# Substitutions in a minibinder against a Leifsonia xyli secreted hydrolase

The target was a secreted hydrolase from Leifsonia xyli.

Target sequence: MTSVVAGLTFSLVGVQSASAFAPAGNLSPRAVGVGSMSSGQRVVMTSGHDIVSIGDSFTAAYGVGTDVGGPAAVCGQSDSSVGRLVGSAAGYSVTDVTCKGATAREMVNGQDTTDSDGKKIHIPPQINALNPSTGMVLVSAGGNDLGFLGIITSCLAESGKGPVIATGSKTCRQDYVKNGHDELDRKITNVVGPALDALYGQISARAPQARKFAYDYPDLFPDRANTPAAGCYAFTTTGTGDSKETDMPFTDKDVVYLHQVQDKLNALINREAEKYGFTLLPASSRSQARTACSAAPHWVNGLNAFGAPDRNGEAFHPTRVGIAHYVYVFKYETKKNRHGVQREPAP

Starting binder sequence: LMDEMLKFLKEMFRFHKKNPGKSPNIEELFRLFIRRFKKIARMPVRGEDPEKIRKELKKLQKEFEIFKKEFKKGNNEFLKELLKRLKK

Predicted complex (target, then binder):
Amino acid sequence: MTSVVAGLTFSLVGVQSASAFAPAGNLSPRAVGVGSMSSGQRVVMTSGHDIVSIGDSFTAAYGVGTDVGGPAAVCGQSDSSVGRLVGSAAGYSVTDVTCKGATAREMVNGQDTTDSDGKKIHIPPQINALNPSTGMVLVSAGGNDLGFLGIITSCLAESGKGPVIATGSKTCRQDYVKNGHDELDRKITNVVGPALDALYGQISARAPQARKFAYDYPDLFPDRANTPAAGCYAFTTTGTGDSKETDMPFTDKDVVYLHQVQDKLNALINREAEKYGFTLLPASSRSQARTACSAAPHWVNGLNAFGAPDRNGEAFHPTRVGIAHYVYVFKYETKKNRHGVQREPAP
Amino acid sequence: LMDEMLKFLKEMFRFHKKNPGKSPNIEELFRLFIRRFKKIARMPVRGEDPEKIRKELKKLQKEFEIFKKEFKKGNNEFLKELLKRLKK
């Protein structure tokens, strides 16, 4: 630990801001923390307390507040990303390399994506931000390996006028279950599982001394107990006459199936976190009552957030209140683990 | 791609809602467009080539634009033929 001259910790605020936009892999809070600085500015750096936040659009808080880009502009990382808010709350420096669309596999191998102009963008592996002196890691991954937004989109009700599946139409379950085999169960086991193994293994190898925390995902679809009697389609319909629109364009049977799919993904994440000794951060806890299909302030948006100007999260992504829940879960679990108290039971 | 798909979905739902009380053939036609959209949405879940997915989406978008245009004109003969094609 470098001793700081009487009250000296030179400010790397400008450098740290630039580092927040630099490619992953070379960022070290300690290196930034001994800021060499434009003339005369002093930075007081406290060693030993740094967070690397690895993840996708959920912990990037895509669509919340102001875009800061992250590893690249296409990542859509928010100034209210989970890693940034956790770092601020804890007084830790943060390297947030979360990026919209990243699979766990891509967090390990690098991410090829396309910007809004169709230009191909390469994003380096998020794990490159890790080093042996990293103090904490937050990881949130697996949803994009499953392709969950595509699954949601493929399960839409077949009408803009009501919760109708026409006579003879397939349910979402029927589209994915063939001869008693659920294609999505196979994908969770054979694609998502190995991708999480590779990612968590790399985190363990690259940051062996770090405290390691894994988020699961908040619910996008309620369980039966939290589904309104009218169903999600009708309950989330607003407006009158021809102006009616629904935030949750899904039939009741498809809501049940999609809830089960998200539960299976979260169960895998829980098992993988236990396997690698990561502390689970249950973003899913109590979230079944905070979907877009609820009267309470929702933690995840439905469809109508798409194109909304309010900067409160994108369609089927966390709201600002949902991001606050991510931060609450971190604070609760680190306080509990710090004092040895038993973890709060999942709902 | 997902932003493009969500934009198109909202466009289809908005059009359907603004045209209430139309014949049952129009309801079935709209339902068939949504079914084709959902088939495209399953392509990335199954690991299909992104360029193939974009090509299929653009084909459907173009056909929906033609549908909207001919629907507003009241071209019922075109709509009957479109229904037959989409049922295949």
């Amino acid at each position: 630990m470098t001793s700081v001259v009487a009250g000296l910790t030179f400010s790397l605020v400008g450098v740290q801001s630039a580092s927040a936009f630099a490619p992953a892999g070379n960022l070290s809070p300690r290196a930034v923390g001994v800021g060499s600085m434009s003339s005369g500015q002093r930075v007081v750096m406290t060693s030993g307390h740094d967070i690397v936040s690895i993840g996708d659009s959920f912990t990037a808080a895509y669509g919340v507040g102001t875009d800061v880009g992250g590893p690249a502009a296409v990542c859509g990382q928010s100034d209210s990303s989970v890693g940034r808010l956790v770092g601020s709350a804890a007084g830790y420096s943060v390297t947030d390399v979360t990026c919209k669309g990243a699979t766990a596999r891509e967090m390990v191998n690098g991410q090829d994506t396309t910007d809004s102009d169709g230009k191909k963008i390469h994003i380096p592996p998020q794990i490159n931000a890790l080093n042996p002196s990293t103090g904490m890691v937050l990881v949130s991954a697996g949803g994009n390996d499953l392709g969950f937004l595509g699954i949601i989109t493929s399960c839409l009700a077949e009408s803009g006028k009501g919760p109708v599946i026409a006579t003879g139409s397939k349910t979402c379950r029927q589209d994915y279950v063939k001869n008693g085999h659920d294609e999505l169960d196979r994908k969770i086991t054979n694609v998502v599982g190995p991708a999480l193994d590779a990612l968590y293994g790399q985190i363990s190898a690259r940051a062996p001394q770090a405290r390691k925390f894994a988020y699961d995902y908040p619910d996008l679809f309620p369980d039966r107990a939290n589904t309104p009697a009218a169903g999600c389609y009708a309950f989330t319909t607003t407006g009158t006459g021809d102006s009616k629109e629904t935030d949750m364009p899904f039939t009741d049977k498809d809501v049940v199936y999609l809830h089960q799919v998200q539960d299976k993904l979260n169960a895998l994440i829980n098992r993988e976190a236990e396997k690698y000794g990561f502390t689970l951060l249950p973003a899913s806890s109590r979230s079944q009552a905070r979907t877009a299909c609820s009267a309470a302030p929702h933690w995840v948006n439905g469809l109508n957030a798409f194109g909304a100007p309010d900067r409160n999260g994108e369609a089927f992504h966390p709201t600002r209140v949902g991001i606050a829940h991510y931060v609450y879960v971190f604070k609760y679990e680190t306080k509990k683990n710090r004092h040895g108290v038993q973890r709060e039971p999942a709902p | 791609l997902m932003d493009e798909m969500l934009k198109f979905l909202k466009e289809m739902f908005r059009f359907h809602k603004k045209n209430p009380g139309k014949s049952p053939n129009i309801e079935e036609l709209f339902r068939l467009f949504i079914r084709r959209f959902k088939k495209i949405a399953r392509m990335p879940v199954r690991g299909e080539d992104p360029e193939k997915i974009r090509k299929e989406l653009k084909k459907l978008q173009k056909e929906f634009e033609i549908f909207k245009k001919e629907f507003k004109k009241g071209n019922n003969e075109f709509l009957k033929e479109l229904l037959k094609r989409l049922k295949k």

Binding was never measured; all structures and outcomes here were computational predictions.

## Candidate 1: L9M and A41L

Our model estimated that L9M with A41L greatly diminished binding. In the starting binder, L9 on helix 1 lay against target L156 and L303, and A41 on helix 2 against target T153 and S154. The variant could not be placed reliably. Leucine may have been too bulky at position 41, but neither substitution was isolated. Both were dropped.

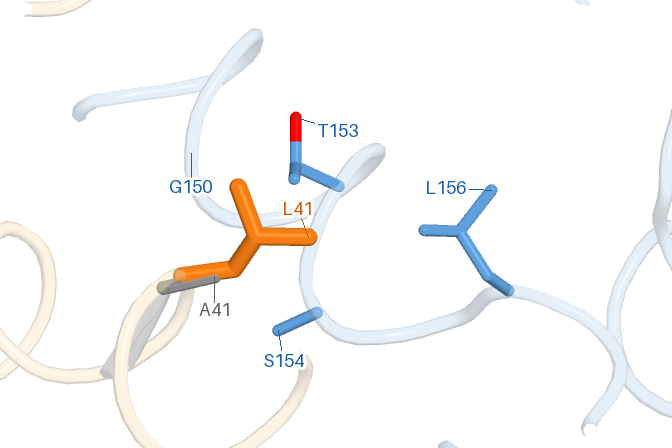
A41L overlaid on the earlier pose, with the old side chain gray, the new one orange, and target G150, T153, S154 and L156 blue. In every panel, a dashed line is a polar contact in that particular model; only those that persist from model to model count as bonds in the text.

## Candidate 2: D3E and K38R

The D3E/K38R variant versus the running best: predicted binding was about the same. On helix 1, E3 kept the contact with target F306, adding a hydrogen bond to target Y62 and a salt bridge to K100. On helix 2, R38 traded lysine's hydrogen bond to the target's L156 backbone for bonds to the S154 and K170 backbones, and paired with D175 as well as E158. The extra polar contacts brought no clear benefit, and the starting design stayed.

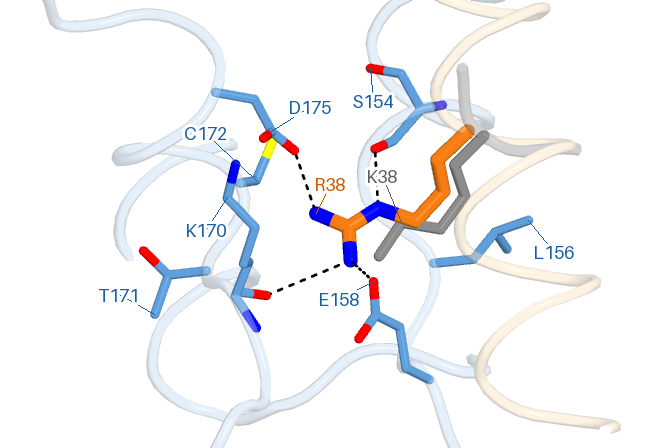
K38R with target S154, L156, E158, K170 and D175.

## Candidate 3: R46H

Had R46H been adopted, the target was expected to be held far more weakly. R46, on helix 2, had formed a salt bridge with target E183 and a hydrogen bond to the backbone of target D175. With histidine, no dependable binding arrangement emerged. Being shorter and mostly uncharged, it probably could not replace those links, so R46 was kept.

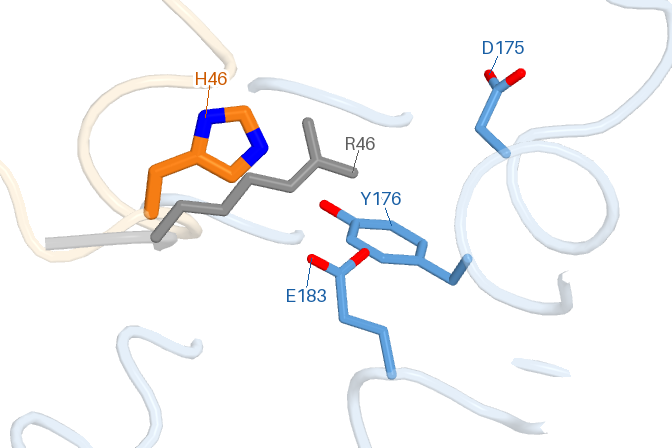
R46H with target D175, Y176 and E183.

## Candidate 4: H16Y

Status of H16Y: predicted affinity improved over the running best. H16, on helix 1, had touched target S159 and K161 and hydrogen-bonded to the G160 backbone. Tyrosine gave up that bond and rested against G160 and K161, perhaps because a broad ring suits the exposed backbone at a glycine.

Elsewhere, binder D3 gained a salt bridge to target K100, binder L6 moved from target F306 to F316, and binder K10 reached target A305, so the benefit may have been partly indirect. This variant became the running best.

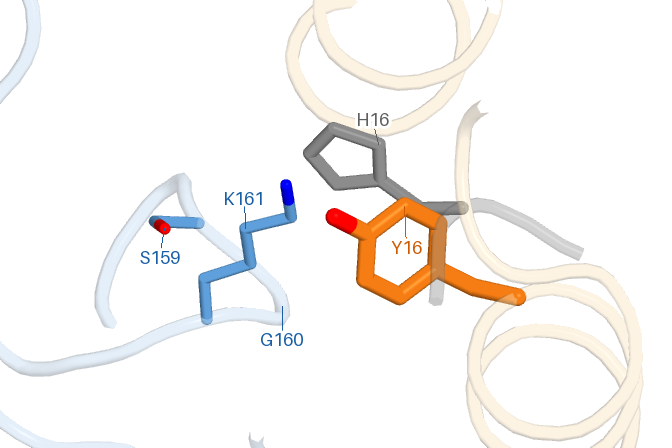
H16Y with target S159, G160 and K161.

## Candidate 5: F13T and R31S

Our model estimated that F13T with R31S diminished binding. F13 on helix 1 had nestled against target P249 and L303, whereas threonine only grazed P163. On helix 2, R31 had contacted target E158 and A166, whereas serine met V164 and A166. The binder also shifted. Lost nonpolar contact at position 13 was a plausible cause, though inseparable from the effect of R31S. Neither was kept.

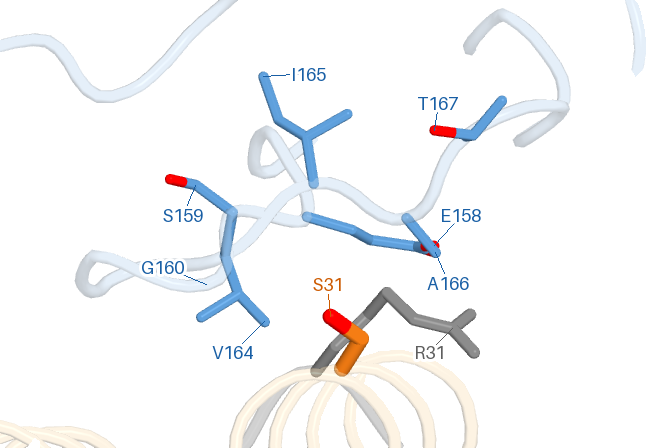
R31S with target E158, V164 and A166.

## Candidate 6: K18E

The K18E variant versus the running best: the two were predicted to bind about equally. K18 on helix 1 had only brushed target F306, and glutamate made no lasting contact. The position seemed too peripheral for charge reversal to matter, and K18 stayed.

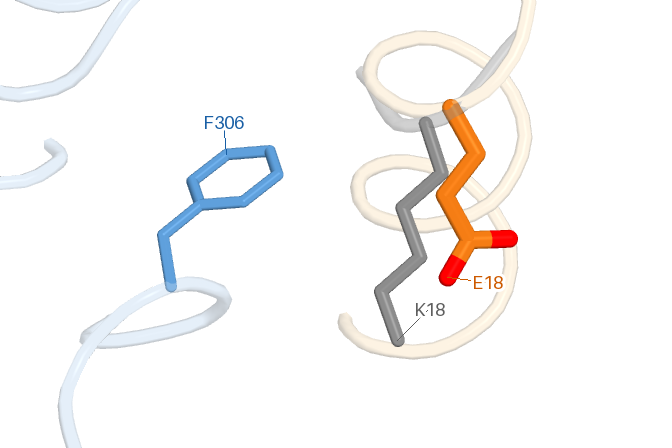
K18E with target F306.

## Candidate 7: D3E

With D3E adopted, the target would be held about as tightly, according to the prediction. Both acids at this helix 1 position hydrogen-bonded to target Y62 and formed a salt bridge with target K100. The extra length apparently added nothing, and D3 remained.

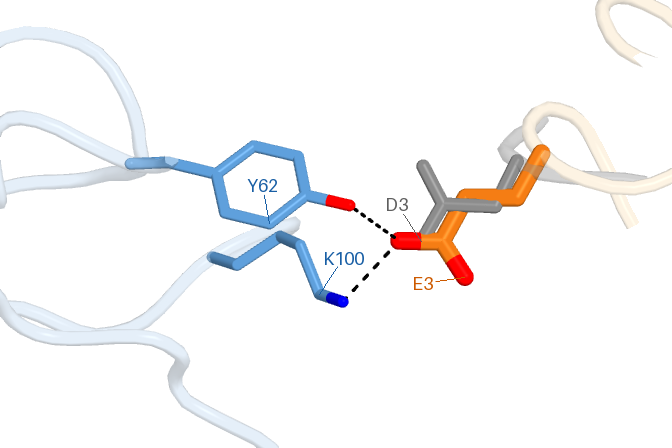
D3E with target Y62 and K100.

## Candidate 8: R54S

Status of R54S: computed affinity was roughly retained from the running best. R54 on helix 3 had made only glancing contact with target T114, and serine had no persistent partner, suggesting that little depended on this side chain. The substitution was not carried forward.

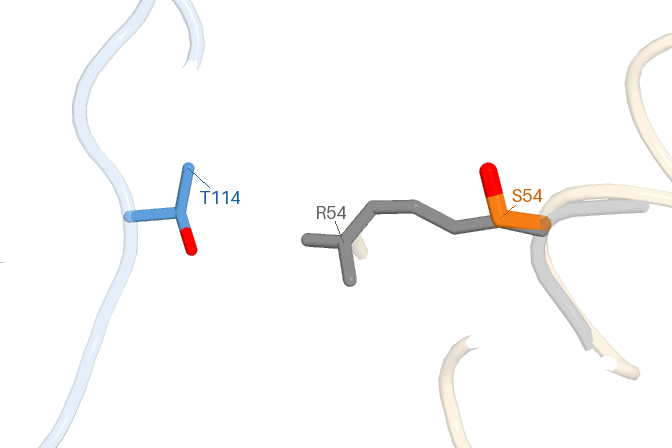
R54S with target T114.

## Candidate 9: L9F

Our model estimated that L9F sharply diminished binding. Leucine had sat against target L156 and L303, but phenylalanine found no stable contact and the binder changed position. Binder M2 lost target L149, binder D3 lost its salt bridge to target K100, and binder L6 left target F316 for F235 and L303. The larger ring seemed hard to accommodate without disturbing other helix 1 contacts. L9 was kept.

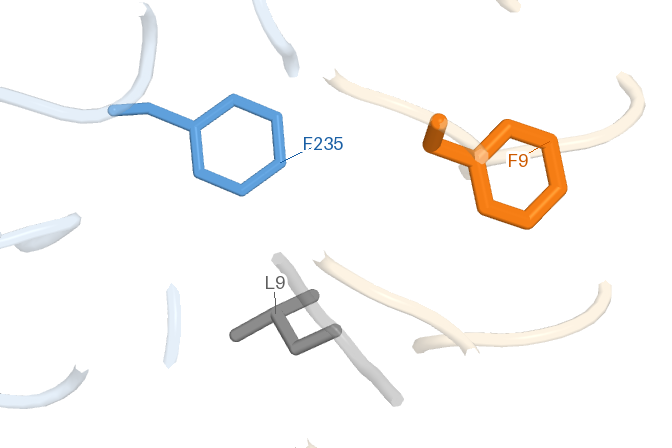
L9F with target F235, the earlier binder overlaid on the new pose.

## Candidate 10: D3N and R42Q

The D3N/R42Q variant versus the running best: the variant was predicted to bind far more weakly. Binder D3 had paired with target K100, and R42 on helix 2 with target D175, while also touching target S154 and Y176. No trustworthy complex was obtained. Neutral amides cannot form those salt bridges, which may explain the loss, although each substitution's share was unknown. Both were discarded.

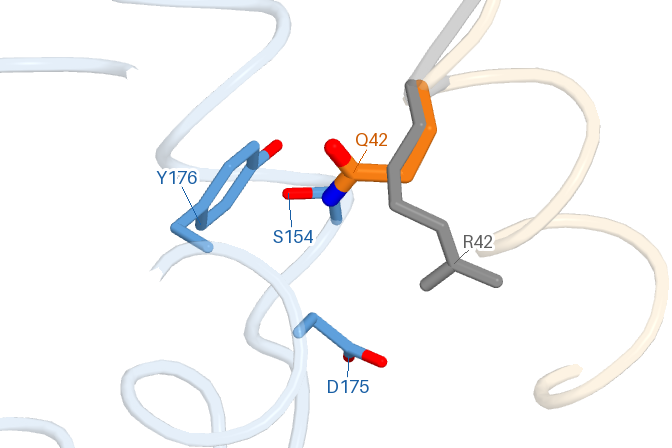
R42Q overlaid on the earlier pose, with target S154, D175 and Y176.

## Candidate 11: A41S and P44Y

With A41S and P44Y adopted, the target was expected to be held more tightly. On helix 2, S41 kept alanine's contacts with target T153 and S154 and added a hydrogen bond to T153. P44 had scarcely reached target K187, whereas Y44 lay against target G150. Binder R42, meanwhile, lost contact with target S154 and Y176.

A small hydroxyl in a close space and another ring over a glycine could each have helped, but neither was tested alone. Both joined H16Y in the running best.

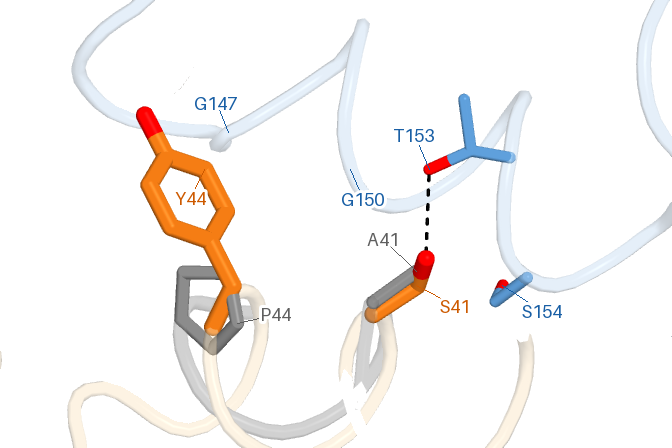
A41S and P44Y with target G147, G150, T153 and S154.

## Candidate 12: D3E

Status of D3E in this new background: predicted affinity was essentially retained. Glutamate preserved the salt bridge with target K100 and added a hydrogen bond to target Y62. Charge appeared to matter more than reach, and D3 again stayed.

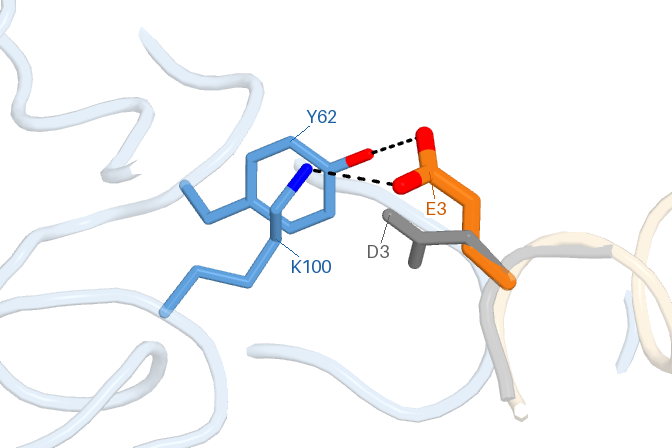
D3E beside target Y62 and K100.

## Candidate 13: K10M and S41I

Our model estimated that K10M with S41I greatly diminished binding. On helix 1, M10 kept lysine's contact with target L303 but exchanged A305 for F306. Binder I41 touched target G150, T153 and S154 but lacked serine's hydrogen bond. Binder L6 also lost target F316, and binder R14 lost target A305. Bulk at position 41 was again a suspect, as with A41L, though each came with a second substitution. The pair was dropped.

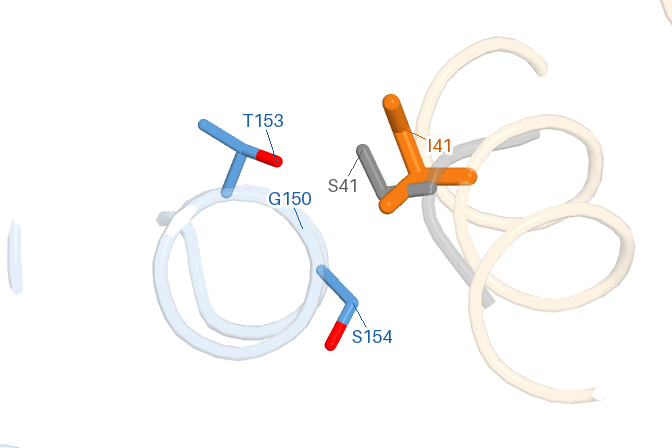
S41I with target G150, T153 and S154.

## Candidate 14: G47E

The G47E variant versus the running best: modelled binding was about equal. G47, in a binder loop, had no regular partner, while glutamate formed a salt bridge with target K187. The bridge between binder E27 and target K161 disappeared, possibly offsetting that gain. G47 was retained.

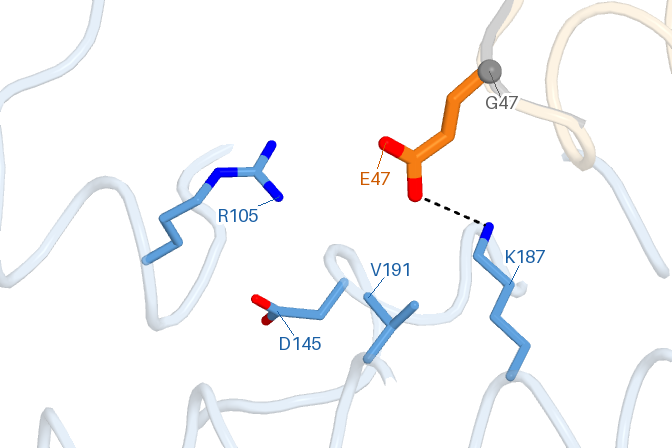
G47E with target R105, D145, K187 and V191.

## Candidate 15: L9F and F30E

Had L9F and F30E been adopted, the predicted hold on the target would have been weaker. This time F9 kept leucine's partners, target L156 and L303, and added P249, so the ring could fit, although binder K10 and R14 lost target A305. On helix 2, F30 had covered target G160, and glutamate gave up that contact. Either the helix 1 rearrangement or the missing ring at position 30 could have been responsible. Neither substitution was kept.

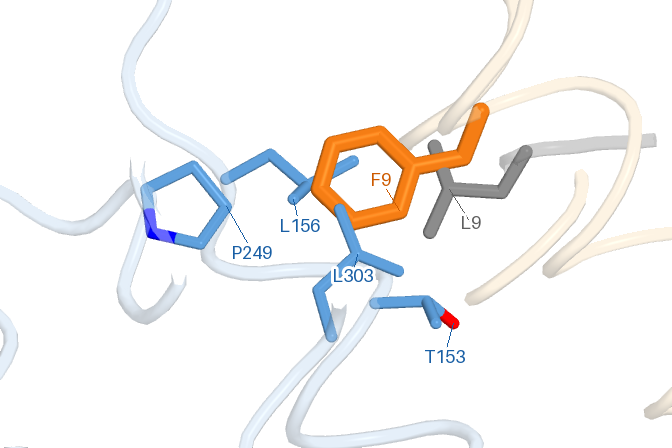
L9F with target T153, L156, P249 and L303.

## Candidate 16: K10Q

Status of K10Q: expected affinity stayed close to that of the running best. Lysine had leaned on target L303 and A305; glutamine stayed against L303 and hydrogen-bonded to its backbone. Binder R14 lost its bond to the target's A305 backbone, so the changes may have balanced. K10 remained.

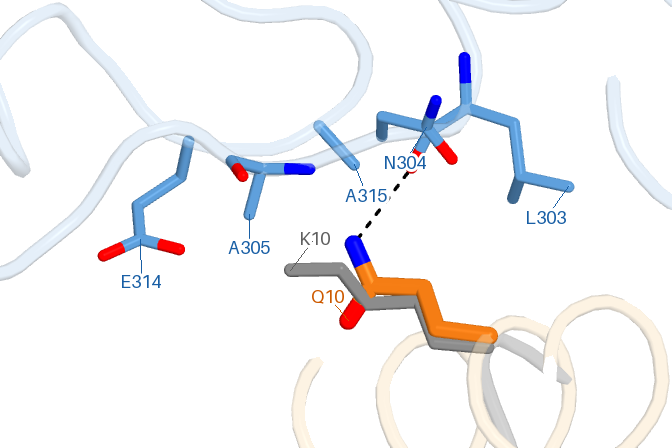
K10Q with target L303, N304 and A305.

## Final design: H16Y, A41S and P44Y

Candidate 11 was the best overall, with predicted binding far better than that of the starting design.

Final binder sequence: LMDEMLKFLKEMFRFYKKNPGKSPNIEELFRLFIRRFKKISRMYVRGEDPEKIRKELKKLQKEFEIFKKEFKKGNNEFLKELLKRLKK

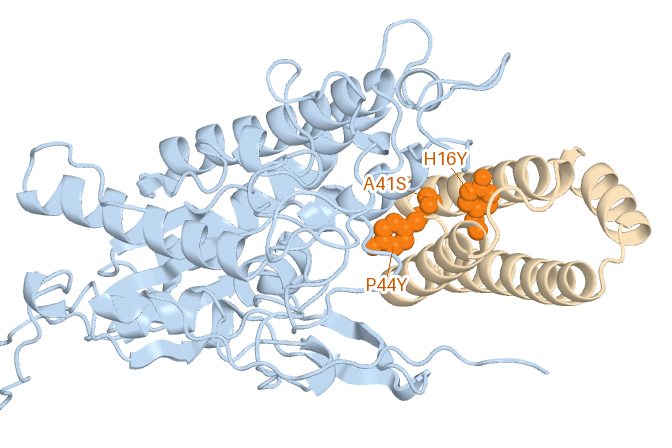
The final complex, with the target pale blue, the binder pale orange, and the side chains from H16Y, A41S and P44Y as orange spheres.

## What the predictions favored for this target

Binder helices 1 and 2 carried the interface. The predictions favored nonpolar L9 and F13 against the patch formed by target L156, P249 and L303. They also favored aromatic rings over target glycines, with binder Y16 and F30 at G160 and binder Y44 at G150, and a small residue such as S41 beside target T153. Of these, only positions 9 and 16 were tested alone.

Charge matching was favored too: an acid of either length at binder position 3 for target K100, and arginines at 42 and 46 for target D175 and E183, with the clearest evidence for R46. Lysine or arginine at 38 suited target E158.

The changes to avoid were phenylalanine at 9 and histidine at 46 and, on the weaker evidence of paired substitutions, enlarging 41, shrinking 13 and 31, placing an acid at 30, or neutralizing 3 and 42. Peripheral positions 18 and 54 tolerated change, and extra salt bridges or hydrogen bonds did not reliably improve predicted binding.